# Side-chain changes in a minibinder against Cys-tRNA(Pro)/Cys-tRNA(Cys) deacylase

The target is Cys-tRNA(Pro)/Cys-tRNA(Cys) deacylase: MSRTTVATLALAKAGIAFSACPYDYDPDAPRIGLQAAEALGRSPDQVFKTLMAEVDGKPVCVVVPSDREVSMKKLAAAFGGKSAQMMKPADAERLTGFKVGGISPFGQRRTVPTAMDETAELFEELLINGGQRGLLVGLKPADAVRAAQMRLVDLVA

The starting binder is: SEGLTPYERFLDAAYKEILNKILRKMAATDDPEILRKYARMGYYFLNYLKSPKLKAFMEKEIEKLL

A model of the two together, with the target as the first chain:
Amino acid sequence: MSRTTVATLALAKAGIAFSACPYDYDPDAPRIGLQAAEALGRSPDQVFKTLMAEVDGKPVCVVVPSDREVSMKKLAAAFGGKSAQMMKPADAERLTGFKVGGISPFGQRRTVPTAMDETAELFEELLINGGQRGLLVGLKPADAVRAAQMRLVDLVA
Amino acid sequence: SEGLTPYERFLDAAYKEILNKILRKMAATDDPEILRKYARMGYYFLNYLKSPKLKAFMEKEIEKLL
């Protein structure tokens, strides 16, 4: 498996230290949100998933713990909007340049406003999608915030 | 008494470390908004503890700082 992606290249160009954390991705795993954490021996609350959504029709990137649900009400409020909904998979892939299941907040084709769940600040290292299925990147929360200009807010249901 | 699996003990240990960090942050602030933020985070992780004894202990520790 190649460890080089558009996301890892974006982090490297920004001078951000990260580790590549590959795992055996199984699309049929009974608990998709937990498989990476279990495979890598990490807490599921330290492993974050990257999702694309819309707030009042405008695209945003949402980064939350992998086995948690995003609150649409909290997401809308985070960007000063009235409503939020998840982006259709095809639209998310077209906008970001990544495949669903591997979408990263780093190196997206277009820069969009990005929010990360505030619990991220509690960890010395986060594992975040690395730009392809079966790849995470490990990096410091402050570095992730800088790399994607994230805002930290309460986002989970 | 508690009957936790090895994985559940692993998770509780990780959550305990996170909760201890939260308690230190709550103890270190005199800003009511920061205190409320960390208390909210504390109750979030408290809900995922599997050990009833650890859960009761950590809940009391949070409440002492409110």
């Amino acid at each position: 498996m190649s460890r080089t992606t558009v996301a890892t290249l974006a982090l490297a160009k920004a001078g951000i230290a990260f580790s590549a954390c590959p795992y055996d991705y199984d699309p049929d795993a009974p608990r998709i949100g937990l498989q990476a954490a279990e495979a890598l021996g990490r807490s599921p609350d330290q492993v974050f998933k990257t999702l694309m959504a819309e707030v009042d029709g405008k695209p945003v990137c949402v980064v939350v713990p992998s086995d948690r649900e995003v609150s649409m009400k909290k997401l809308a409020a985070a960007f000063g909007g009235k409503s939020a909904q998840m982006m259709k998979p095809a639209d998310a892939e077209r906008l970001t340049g990544f495949k669903v299941g591997g979408i990263s907040p780093f190196g997206q084709r277009r820069t969009v406003p990005t929010a990360m769940d505030e619990t991220a600040e509690l960890f010395e290292e986060l594992l975040i999608n690395g730009g392809q299925r079966g790849l995470l990147v490990g990096l410091k929360p402050a570095d992730a915030v800088r790399a994607a200009q994230m805002r930290l807010v309460d986002l989970v249901a | 008494s508690e009957g936790l699996t090895p994985y559940e003990r692993f998770l509780d240990a990780a959550y305990k470390e996170i909760l201890n960090k939260i308690l230190r942050k709550m103890a270190a602030t005199d800003d009511p908004e920061i205190l409320r933020k960390y208390a909210r985070m504390g109750y979030y992780f408290l809900n995922y503890l599997k050990s009833p004894k650890l859960k009761a202990f950590m809940e009391k520790e949070i409440e002492k700082l409110l």

Every structure and binding outcome described here is a computational prediction, not a measurement.

## Helix 2 and the surface around target Glu118

R40N ranks lower than the starting design, which serves as the reference until a mutant outranks it. Arg40, on binder helix 2, forms salt bridges with target Glu118 and Asp154. The mutant cannot be placed reliably on the target, but a short, neutral asparagine probably cannot replace that charge pairing.

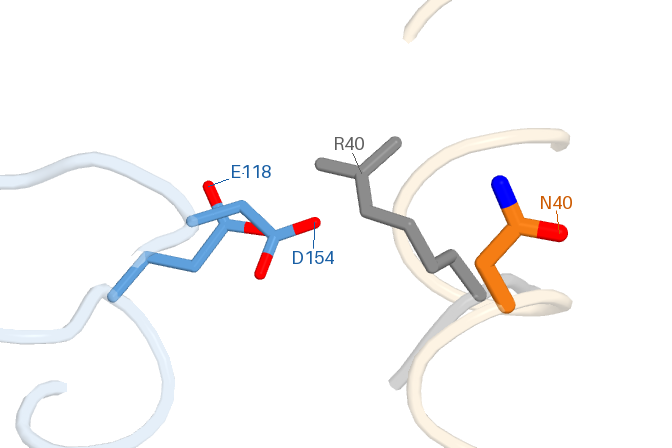
R40N is shown with the old side chain in gray, the new one in orange, and target Glu118 and Asp154 in blue. In every panel, a dashed line is a polar contact in that particular model; the description keeps to bonds found in a majority of the models.

F10L/R40K also ranks lower. Phe10, on binder helix 1, only grazes target Gly41. Lysine keeps the charge at position 40 but lacks arginine's broad hydrogen-bonding tip, which may matter. With the pose uncertain, either change could be responsible.

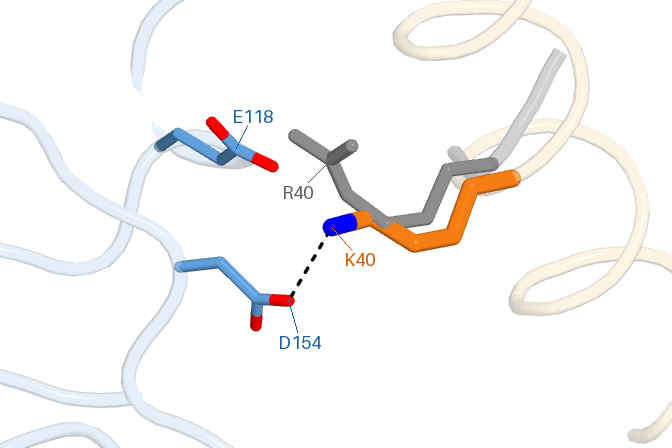
R40K is shown beside target Glu118 and Asp154.

L11V/M41H ranks below the reference. Binder Leu11 brushes target Pro44, while binder Met41 lies against target Glu118, Glu121 and Leu122. No dependable pose emerges, though a polar ring may fit poorly where flexible methionine sits.

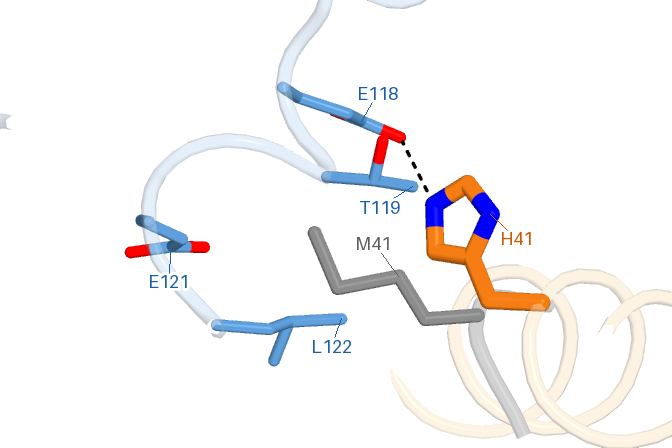
M41H is drawn with target Glu118, Thr119, Glu121 and Leu122.

K37R/Y48A ranks about level with the reference and is not kept. Binder Arg37 preserves lysine's salt bridge to target Glu121 and also reaches Glu118, while alanine gives up Tyr48's packing against target Arg68. Both changes may be harmless, or a gain may offset a loss.

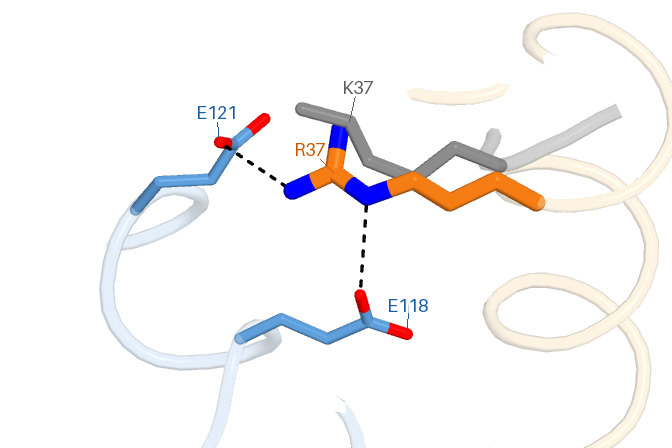
K37R is shown facing target Glu118 and Glu121.

## The patch between target Asp45 and Leu122

F45L/Y48D ranks lower. In the reference, binder Phe45 rests on target Asp45, Thr119 and Leu122. The mutant's placement is unreliable, but leucine offers less packing surface, and aspartate may bring an unwelcome negative charge near target Asp45.

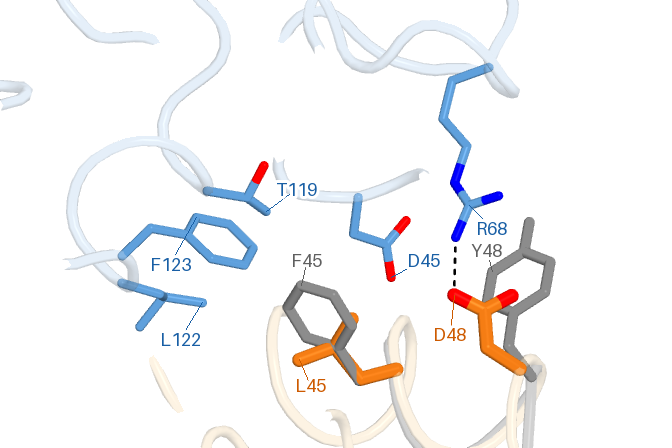
F45L/Y48D is drawn with target Asp45, Arg68, Thr119, Leu122 and Phe123.

With F10T/F45W, the design ranks far lower. Tryptophan may be too bulky for the space binder Phe45 fills, while threonine removes a ring from helix 1. There is no trustworthy pose to distinguish these effects.

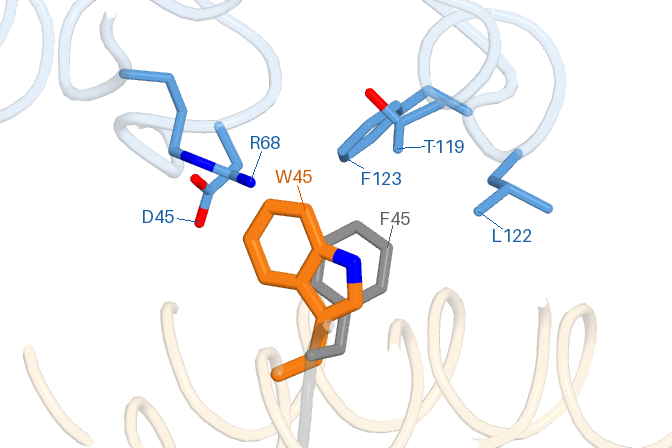
F45W is shown among target Asp45, Arg68, Thr119, Leu122 and Phe123.

K37E/F45V likewise ranks far lower, and its binding geometry is unresolved. Plausibly, binder Glu37 repels target Glu121, which lysine attracts, and valine leaves much of phenylalanine's patch uncovered.

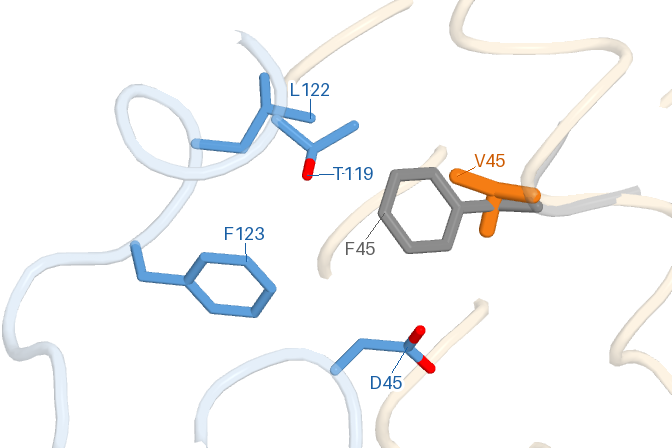
F45V is overlaid on the reference pose, with target Asp45, Thr119, Leu122 and Phe123.

## Helix 1 and its neighbors on helix 2

F10R/E63Q ranks lower. Binder Phe10 has only a glancing contact with the target, and Glu63, on helix 3, has no lasting one. The mutant yields no reliable pose, and the contacts do not explain the drop.

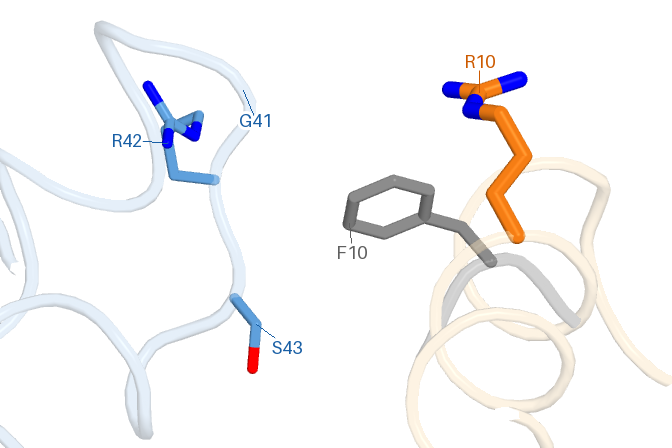
F10R is shown near target Gly41, Arg42 and Ser43.

Y7R/M41Y also falls in rank. Binder Tyr7 skims target Glu38 and Pro44, whereas binder Met41 is packed into the interface. A rigid tyrosine might crowd the latter site, but this mutant, uncertainly placed, cannot separate the changes by itself.

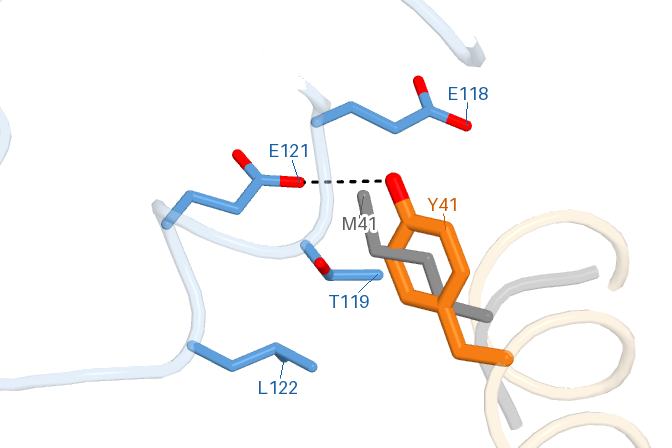
M41Y is drawn with target Glu118, Thr119, Glu121 and Leu122.

K25G/K37D ranks far below the reference. Binder Lys25 makes no steady target contact, but glycine can destabilize a helix. Aspartate at binder position 37 would put a like charge opposite target Glu121. Both explanations are inferences, since no convincing complex is predicted.

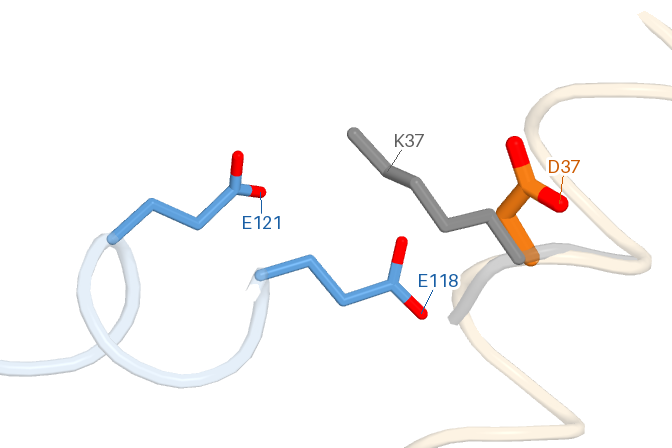
K37D is overlaid on the reference pose, with target Glu118 and Glu121.

Y7R alone leaves the rank essentially unchanged and is not carried forward. Binder Arg7 gains a salt bridge to target Glu38 but sits near target Arg31, so attraction and repulsion may cancel. This points to M41Y as the likely cause of the Y7R/M41Y decline.

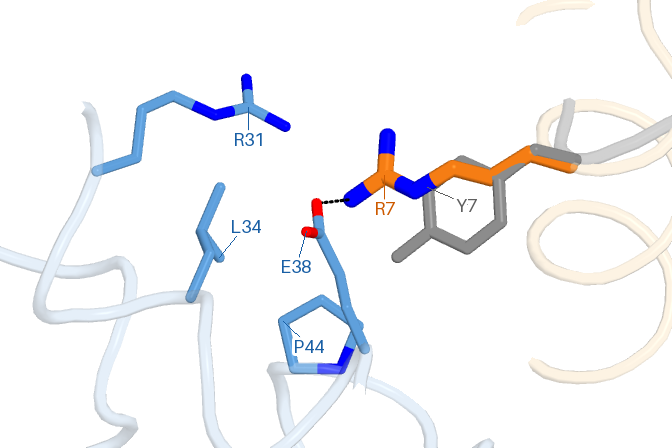
Y7R is shown with target Arg31, Leu34, Glu38 and Pro44.

## Around target Arg68 and Glu121

Y48W ranks about the same, so the reference stands. Binder Trp48 leans on target Arg68 just as tyrosine does, and the larger ring appears to add nothing.

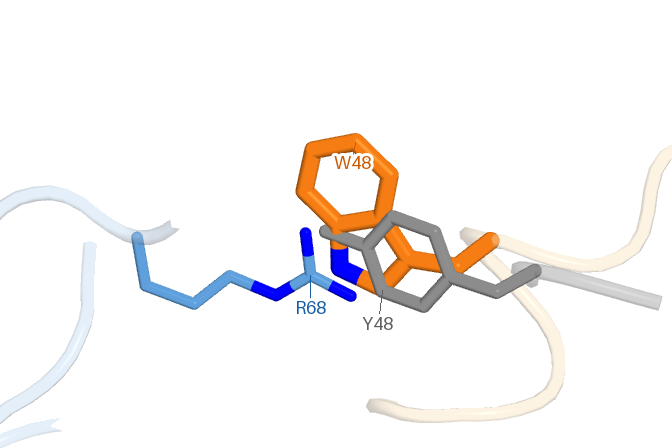
Y48W is shown against target Arg68.

I18L/Y48K ranks higher and becomes the reference. Binder Leu18 keeps isoleucine's hydrophobic contacts with target Leu122 and Phe123. Binder Lys48 trades packing against target Arg68 for salt bridges to Asp45 and Asp67, and binder Tyr44 shifts its hydrogen bond from target Arg68 to Asp45. The new charge pairing is a plausible reason for the gain, though neither change is tested alone.

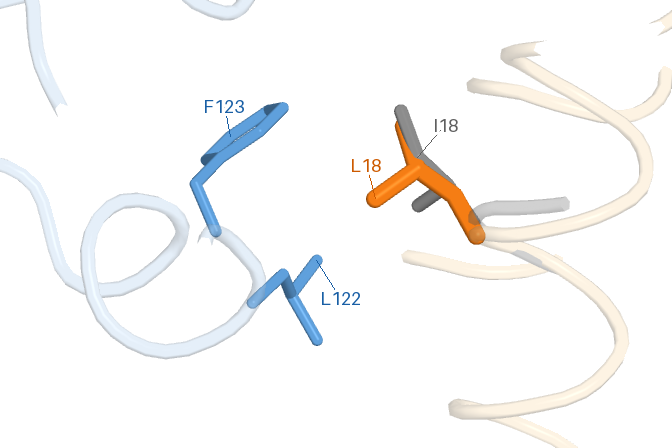
I18L is shown beside target Leu122 and Phe123.

K21R/K37H ranks far lower than this new reference. Binder Arg21 retains lysine's hydrogen bond to the backbone of target Leu122 and its salt bridge to Glu124. Binder His37 hydrogen-bonds to target Glu118 but loses the salt bridge to Glu121, and binder Phe45 slips off target Leu122. These losses may underlie the fall, although a cost from K21R cannot be excluded.

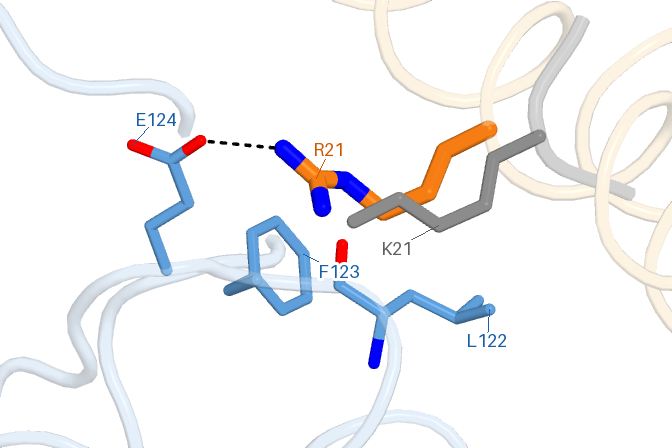
K21R is drawn with target Leu122, Phe123 and Glu124.

K37V on its own ranks lower. Binder Lys37 lies along target Glu118 and pairs with Glu121, whereas valine scarcely reaches Glu118. Contacts gained elsewhere do not compensate, which suggests that this position needs a long, positively charged side chain.

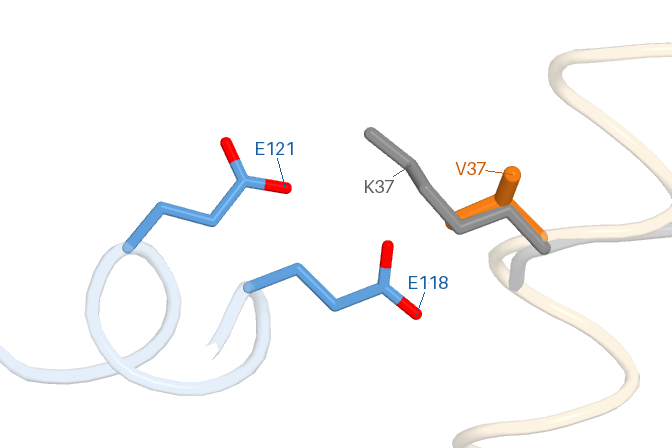
K37V is shown facing target Glu118 and Glu121.

## Around target Asp45 and the loop at Asp67

Y15R ranks far higher and takes over as the reference. On binder helix 1, tyrosine's hydrogen bond to target Asp45 becomes a salt bridge from arginine. A positive charge probably suits this acidic spot better than a neutral hydroxyl does. Other contacts shift too, with binder Tyr44 returning its hydrogen bond to target Arg68.

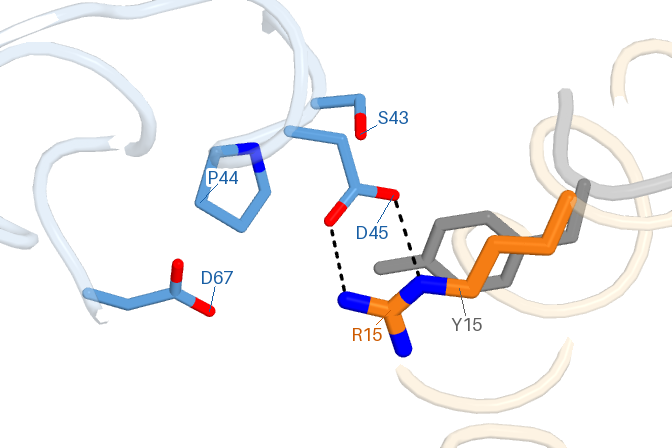
Y15R is drawn with target Ser43, Pro44, Asp45 and Asp67.

K21V/Y44M ranks higher still, and both changes enter the reference. Binder Val21 gives up lysine's polar contacts and only brushes target Leu122, against which binder Lys25 now settles. Binder Met44 stays packed against target Arg68 without tyrosine's hydrogen bond. The contacts are mostly losses and do not readily explain the improvement.

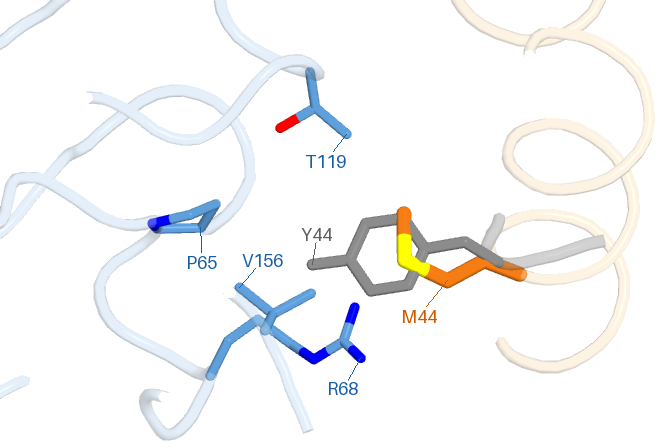
Y44M is shown with target Pro65, Arg68, Thr119 and Val156.

R15L/K37L ranks far lower. In the reference, binder Arg15 pairs with target Asp45 and now Asp67 as well, and binder Lys37 pairs with target Glu121. The mutant has no dependable pose, probably because leucines can sustain none of these salt bridges.

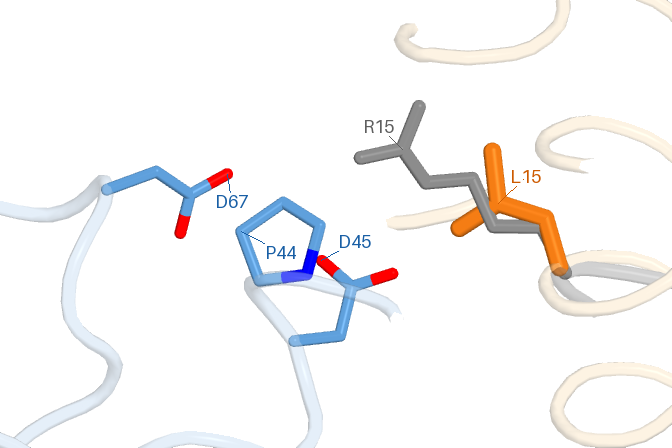
R15L is overlaid on the reference pose, with target Pro44, Asp45 and Asp67.

## The interface as a whole

The best design carries Y15R/I18L/K21V/Y44M/Y48K, ranks far higher than the start and has a confidently predicted interface.

Its sequence is: SEGLTPYERFLDAARKELLNVILRKMAATDDPEILRKYARMGYMFLNKLKSPKLKAFMEKEIEKLL

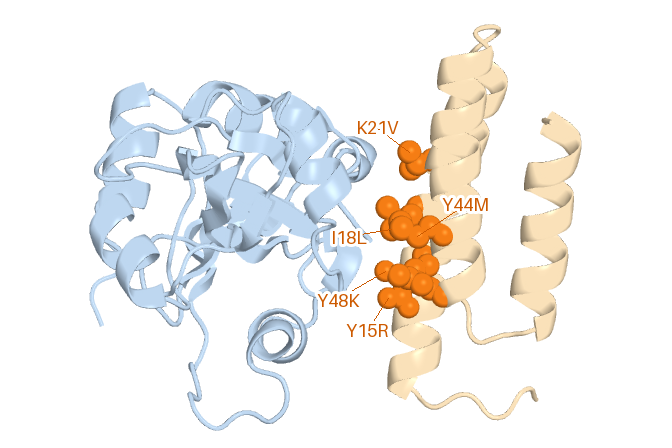
The final complex shows the target in pale blue and the binder in pale orange, with side chains that differ from the start as orange spheres.

The predictions favor long, positive side chains facing the target's acidic patches. Binder Arg15 and Lys48 meet target Asp45 and Asp67, binder Lys37 meets target Glu121, and binder Arg40 meets target Glu118 and Asp154. Single changes support the choices at positions 15, 37 and 40, while the evidence for Lys48 comes from a paired change.

Between those patches, the predictions favor hydrophobic packing. Binder Leu18, Ile22, Met41 and Phe45 together cover target Thr119, Leu122 and Phe123. Alongside them, binder Met44 rests on target Arg68, and binder Tyr38, never varied, hydrogen-bonds to target Glu121.

The changes to avoid in the binder, by these predictions, are acidic or uncharged replacements for Lys37 and the loss of arginine at position 15 or 40. Paired changes argue more tentatively against rings at position 41, an acid at position 48, and replacing Phe10 or Phe45.